User: The target is a DUF4382 domain-containing protein from Myxococcota, possibly a single domain of it, and the binder is a nanobody.

Target: MRVFPRPLAAALAGTIGLLAVGCEEGDPASVRLNVVFPSTALAIASEEVRFIVYDDPEPGACQRIYLKRITNQTNLPPVVLESRLVPMCDLALGRGSPLELPLGKYSILAVALRGKEDLLVGCSDVALSSEGGDVFVNLALPGATPVPPLSNCLSLTEACTNPDACR

Starting nanobody: QVQLVESGGGLVQAGGSLRLSCAASGFIVGLALSRWYRQAPGKEREWVAAISSGDGSTYYADSVKGRFTISRDNAKNTVYLQMNSLKPEDTAVYYCNVLRGPSPTSAKAYWGQGTQVTVSA

Here is the predicted structure of the unmutated complex.
């Protein structure tokens, strides 16, 4: 018998259906993490993206997490998981970053890197309440960070499928 | 087999205190992210507090900061929630939740059955 450890926020009494007895493993949701780059030039300037998934203790936590990230503060919420570095082109070509997360609320931080430096940062508050799917995190230049030089390539698809054309 | 056994709930007057316990077996609690959630009648389950694996850093929802303290006793494999200055708004079923060991591609959660806390005016 499959037991569903869903929160009963909308229905306190399971008068019909599920009886929750004992400790149970939460069902994971399959989610694919993606980013939206602010421009083709900034996407090409990025090399890799890292996703950091935080507990979202309250709605709107992303504003604080984003600010703490761009100001290098260390009092961040608990990390649920931190992804491997994901090549920009995997994201640009629609391959996303697949993850398995328990149902719940999260703040998902995305950091696009050039070398060892944060180039773009974004955060999205999400609620995983049923089926998985795609989550998109909008990336932006953080404040007064210098804009990197533009690439010769004007198309992200071209840069990722035919990189020699962008030399 | 992972088990989480919650205890310490009950009826208490406003301004009072309770200490909830979450005794874990089948894994080492110090290697997991441990959390408390609560669900009031007719409301969504909400996060209350967390204690990180390893260094034991603690985190709180704004509604409980300064009143609630999460802690861990690794020798007893138990997580606690000390609740002080209780208000009627704290009335809820409190759930222990554990996320086992971080992975770059997955997290796995376990839930206790919950313990009722009722705060009377």
């Amino acid at each position: 018998m499959r037991v569903f450890p869903r929160p009963l926020a909308a229905a306190l009494a399971g008068t019909i259906g599920l009886l929750a007895v004992g400790c149970e493993e939460g069902d994971p949701a399959s989610v694919r993490l993606n980013v939206v780059f602010p421009s083709t030039a900034l996407a090409i300037a990025s090399e890799e993206v890292r996703f950091i998934v935080y507990d979202d203790p309250e709605p709107g936590a992303c504003q604080r997490i984003y600010l703490k990230r761009i100001t290098n503060q260390t009092n961040l919420p608990p990390v649920v998981l931190e992804s491997r570095l994901v090549p920009m082109c995997d994201l640009a070509l629609g391959r996303g970053s697949p993850l398995e997360l328990p149902l719940g609320k999260y703040s998902i931080l995305a950091v696009a890197l050039r070398g060892k430096e944060d180039l773009l940062v974004g955060c999205s508050d999400v609620a995983l309440s049923s089926e998985g799917g795609d989550v998109f995190v909008n990336l932006a230049l953080p404040g007064a960070t210098p804009v990197p030089p533009l690439s010769n390539c004007l198309s992200l698809t071209e840069a990722c499928t035919n990189p020699d054309a962008c030399r | 087999q992972v088990q989480l056994v919650e205890s310490g709930g009950g009826l208490v007057q406003a301004g009072g205190s309770l200490r909830l316990s979450c005794a874990a077996s089948g894994f080492i609690v110090g290697l997991a992210l441990s959390r408390w959630y609560r669900q009031a009648p007719g409301k969504e389950r909400e996060w209350v507090a967390a204690i990180s694996s390893g260094d034991g850093s603690t985190y709180y929802a704004d509604s409980v900061k300064g009143r609630f303290t999460i802690s861990r006793d690794n020798a007893k494999n138990t997580v606690y929630l000390q609740m002080n200055s209780l208000k009627p708004e704290d009335t809820a079923v409190y759930y222990c939740n554990v996320l086992r060991g971080p992975s770059p591609t997955s997290a796995k959660a376990y839930w206790g059955q919950g313990t009722q806390v009722t705060v009377s005016a």

Where do they meet?

Advisor: The site combines target strands around V80 and P102 with loops around E25, D55 and P78, mixing hydrophobic and acidic surface. Numbering is sequential along each chain. Every structure and binding effect here comes from a prediction model, not from measurement.

User: In the first round, binder Y59 in CDR2 lies against target P77 and P78, and P104 in CDR3 against target S83 and R84. What do Y59E and P104K do?

Advisor: The pair is disfavored by the calculation, and no reliable pose emerges. Glutamate may lose the ring's fit against the prolines, and lysine may be repelled by R84.

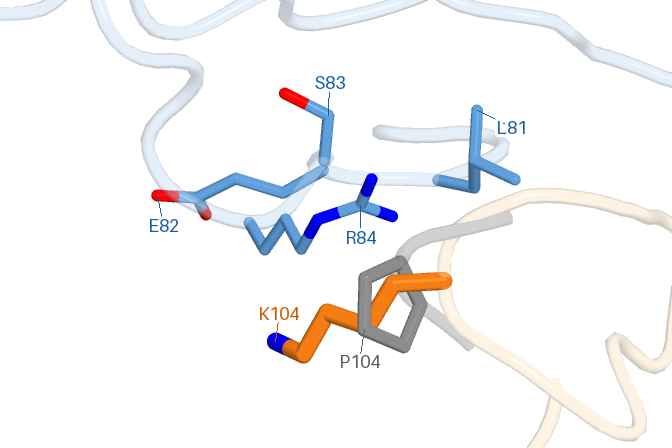
P104K near target S83 and R84, with the old side chain gray, the new one orange and target residues blue. In every panel, a dashed line is a polar contact in that particular model; some don't hold up in repeat predictions, and the text doesn't count them.

User: What about L33Y with Y110P? Binder L33 in CDR1 touches target P78, and Y110 in CDR3 touches target C23 and E25.

Advisor: Predicted binding is reduced, and the placement is uncertain. Tyrosine could crowd P78, or proline could distort CDR3.

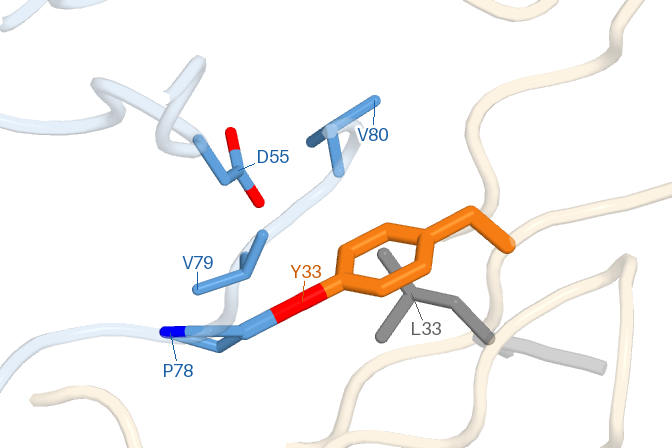
L33Y near target D55, P78 and V80.

User: And L33K with Y59W, where both original residues rest on target P78?

Advisor: This scores below the start, without a dependable pose. A charge or a larger ring may fit that proline surface poorly.

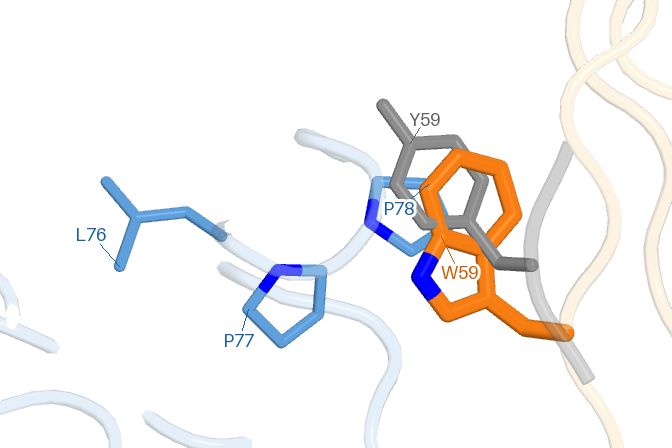
Y59W near target L76, P77 and P78.

User: In CDR3, S106 touches target E100, while A107 hydrogen-bonds to its backbone and touches target P102. How do S106Y and A107R fare?

Advisor: They are computed to be unfavorable, with no settled binding position. Two bulky replacements might obstruct the backbone pairing.

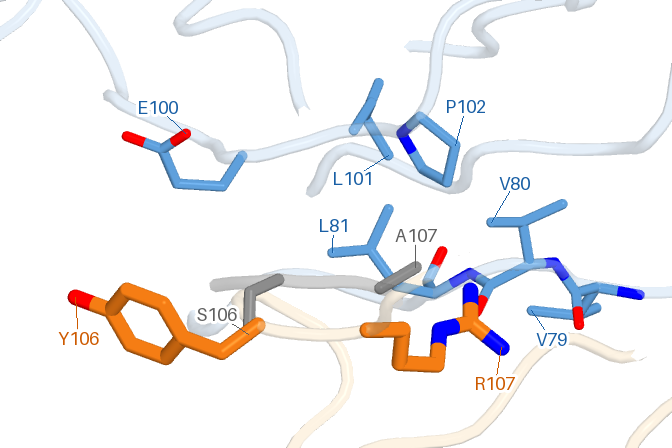
S106Y and A107R, overlaid on the earlier pose, near target V80, E100 and P102.

User: Next come L33F, at the contact with target P78, and S103Y, where the CDR3 serine grazes target L81.

Advisor: They are predicted to impair binding. The model cannot place the binder confidently, so crowding by either ring is only a guess.

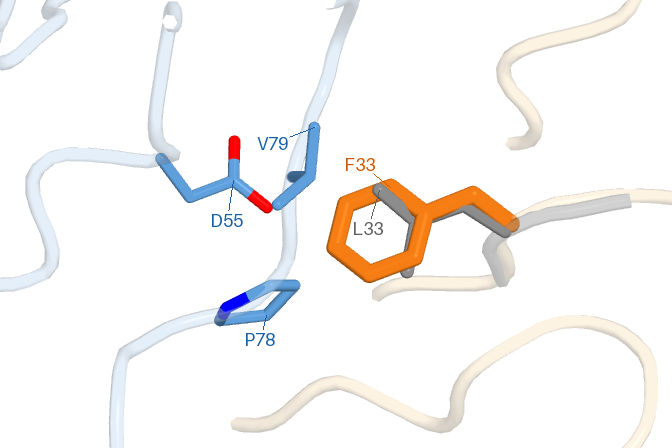
L33F, overlaid on the earlier pose, near target D55, P78 and V79.

User: What about polar residues at those same contacts, L33Q and S103N?

Advisor: These also score below the start and leave the pose unresolved. Amides may suit the greasy target P78 and L81 poorly.

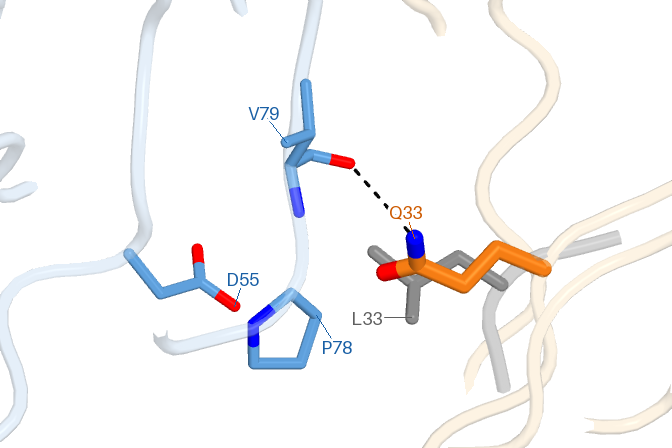
L33Q near target D55, P78 and V79.

User: Suppose L33F comes with A50T in CDR2, where alanine only brushes the target P78 that L33 touches?

Advisor: The calculation disfavors it and gives no trustworthy pose. Room around P78 may be limited.

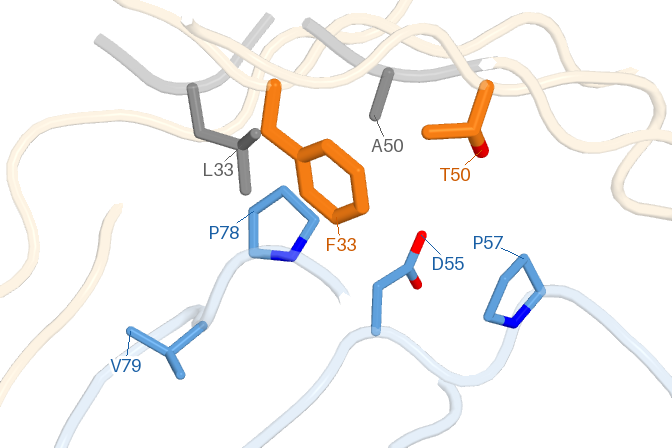
L33F and A50T near target D55, P57 and P78.

User: And L33P with Y59K, again replacing the contacts on target P77 and P78?

Advisor: Predicted binding is reduced, with the complex poorly defined. Losing both leucine and the aromatic ring plausibly weakens this patch. The starting design remains the current lead.

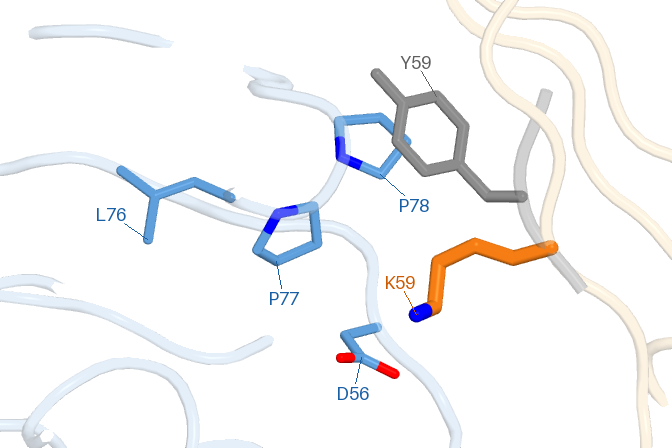
Y59K near target D56, P77 and P78.

User: Binder A107 pairs with target E100 and touches P102, while K108 barely reaches target E25 and P102. What do A107V and K108R give?

Advisor: They are predicted to improve binding and are carried into the current lead. The pose shifts. Valine keeps the backbone bond and contacts target V80, L81, L101 and P102. Arginine forms salt bridges with target E25 and E100 and touches P28. Binder S106 gains a hydrogen bond to target E100, while P104 leaves target S83. Fuller hydrophobic packing and charge pairing may both contribute.

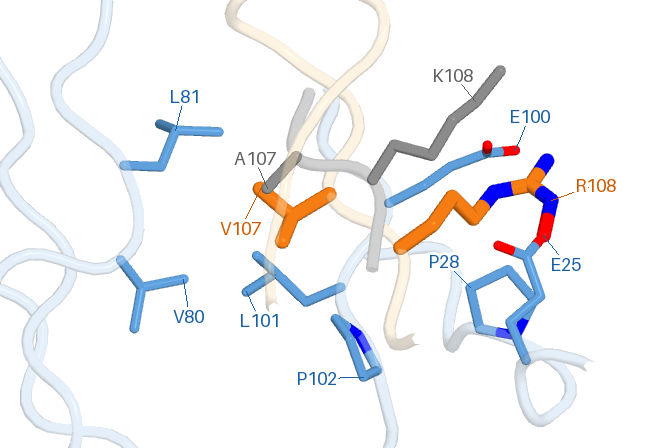
A107V and K108R near target E25, V80, L81, E100 and P102.

User: Now Y59R and S106G, replacing the tyrosine on target P77 and P78 and the serine bonded to target E100?

Advisor: The pair scores below the current lead. Arginine keeps the proline contacts and forms a salt bridge with target D56, but lies near positively charged target R64 and K68. Glycine loses the hydrogen bond, and binder V107 slips off target L81. Repulsion or a looser CDR3 could outweigh the new bridge.

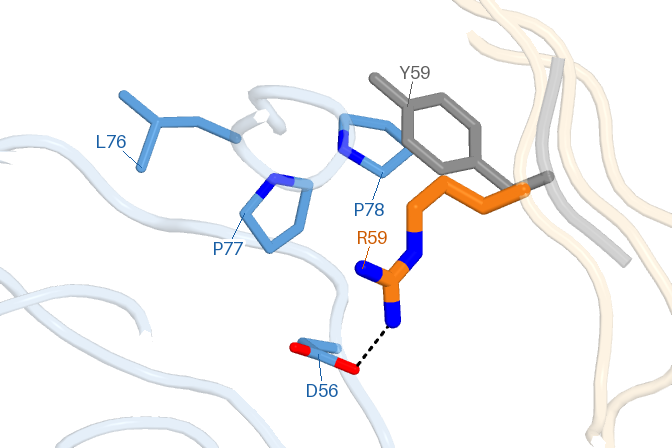
Y59R near target D56, P77 and P78.

User: How about S106T, at that same bond to target E100, with A109L, where the CDR3 alanine touches target P102?

Advisor: This is favored by the calculation and becomes the current lead. Threonine barely contacts the target, giving up the hydrogen bond. Leucine sits against target G26 and P102, with a backbone bond to G26. Binder L33 also gains target D55, and binder L99 gains target P102. Better coverage of P102 is a plausible reason, though neither mutation is tested alone.

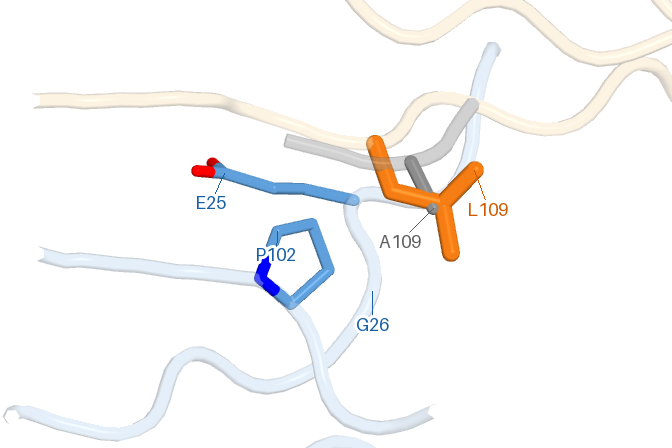
A109L near target E25, G26 and P102.

User: In CDR3, G101 has no steady contact, and T105 touches target L99 and pairs with the backbone of target E100. What about G101Q and T105W?

Advisor: Predicted binding is improved, and both join the current lead. Glutamine reaches target L81. Tryptophan keeps the backbone bond and spreads across target F51, S83, V86, S97, P98 and L99. Its broad ring probably buries a largely hydrophobic patch that threonine cannot span, although glutamine may help too.

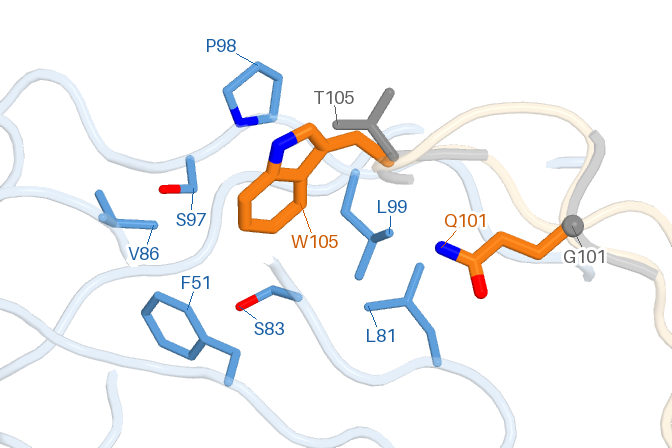
G101Q and T105W near target F51, L81, V86, P98 and L99.

User: Binder R108 bridges target E25 and E100, and L109 rests on target G26 and P102. What happens with R108E and L109F?

Advisor: The variant scores far below the current lead, and no credible pose remains. Placing a negative charge between two target glutamates likely turns attraction into repulsion, and phenylalanine may also be too bulky.

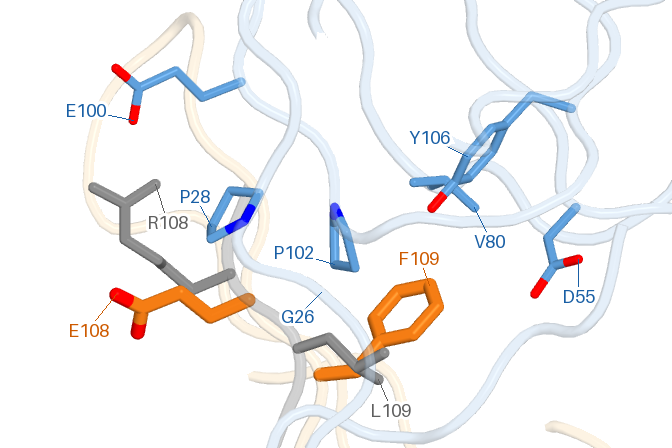
R108E and L109F near target G26, E100 and P102.

User: Binder Y59 now hydrogen-bonds to the backbone of target L76 as well as touching the prolines. What about Y59F with L109Q, at the contact with target G26 and P102?

Advisor: They are computed to be unfavorable. Phenylalanine keeps the prolines but loses the hydrogen bond. Glutamine keeps the backbone bond and P102 but no longer packs against G26, and binder L99 leaves target P102. Either mutation could be responsible.

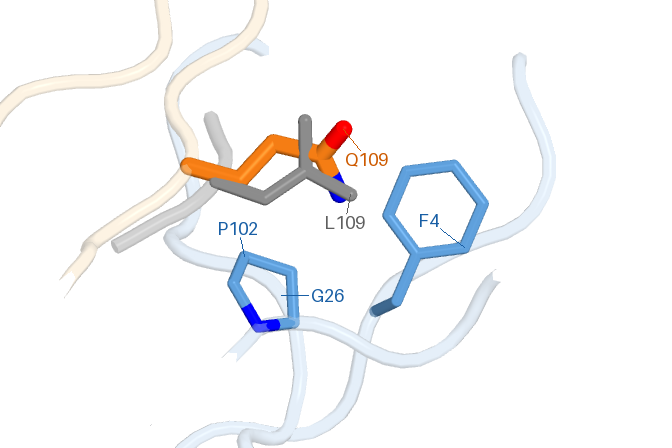
L109Q near target F4, G26 and P102.

User: And Y59F, at the same L76 and proline contacts, with P104D, where binder proline now just skims target L81?

Advisor: Predicted binding is essentially unchanged, so the current lead stays. Phenylalanine holds target P77 and P78, and aspartate makes a salt bridge with target R84. The tyrosine hydroxyl seems dispensable, unless the bridge offsets its loss.

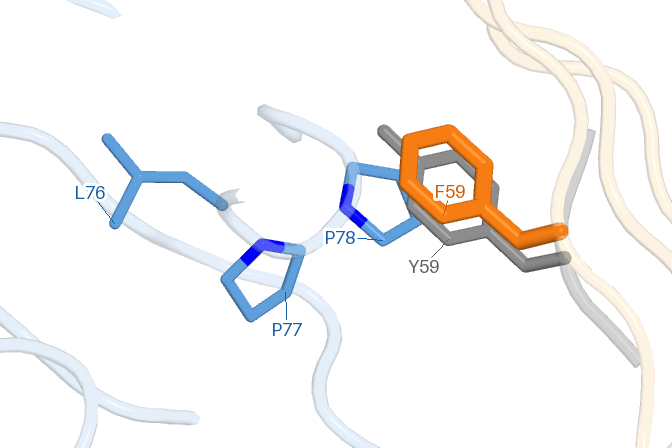
Y59F near target L76, P77 and P78.

User: What about P104D with L109Q, replacing the light touch on target L81 and the leucine on target G26 and P102?

Advisor: This is disfavored by the calculation. The bridge to target R84 forms, but glutamine keeps only target P102, and binder L99 and Y110 lose target P102 and C23, respectively. Both pairs containing L109Q fall behind while Y59F with P104D holds level, suggesting that position 109 prefers leucine's hydrophobic side chain.

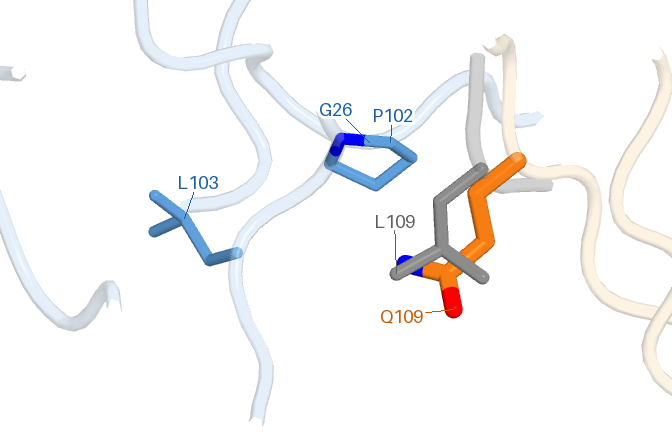
L109Q near target G26, P102 and L103.

User: Which design comes out best, and what does this target want?

Advisor: The best carries G101Q, T105W, S106T, A107V, K108R and A109L. It scores far above the start, with a confident predicted interface.

Final nanobody: QVQLVESGGGLVQAGGSLRLSCAASGFIVGLALSRWYRQAPGKEREWVAAISSGDGSTYYADSVKGRFTISRDNAKNTVYLQMNSLKPEDTAVYYCNVLRQPSPWTVRLYWGQGTQVTVSA

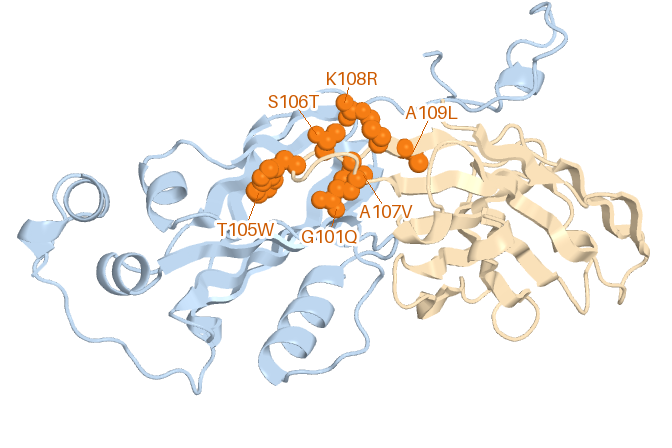
The final complex, with the target pale blue, the binder pale orange and side chains that differ from the start as orange spheres.

The predictions favor a CDR3 that pairs its backbone with target E100 and G26 and covers the hydrophobic surface nearby. That means a large aromatic at binder 105 for the patch around target F51, a compact hydrophobe at 107 between target V80 and P102, and leucine at 109. Arginine at 108 complements target E25 and E100, while Q101 and Y110 add contacts at the edges. Outside CDR3, the favored designs keep binder L33 and a six-membered ring at 59 against target P78, and binder R35 paired with target D55.

The predictions argue against an acid at 108, glutamine at 109, charges at 59 and replacing L33, though all were tested only in pairs. They also show that an added salt bridge, to target D56 or R84, need not improve predicted binding.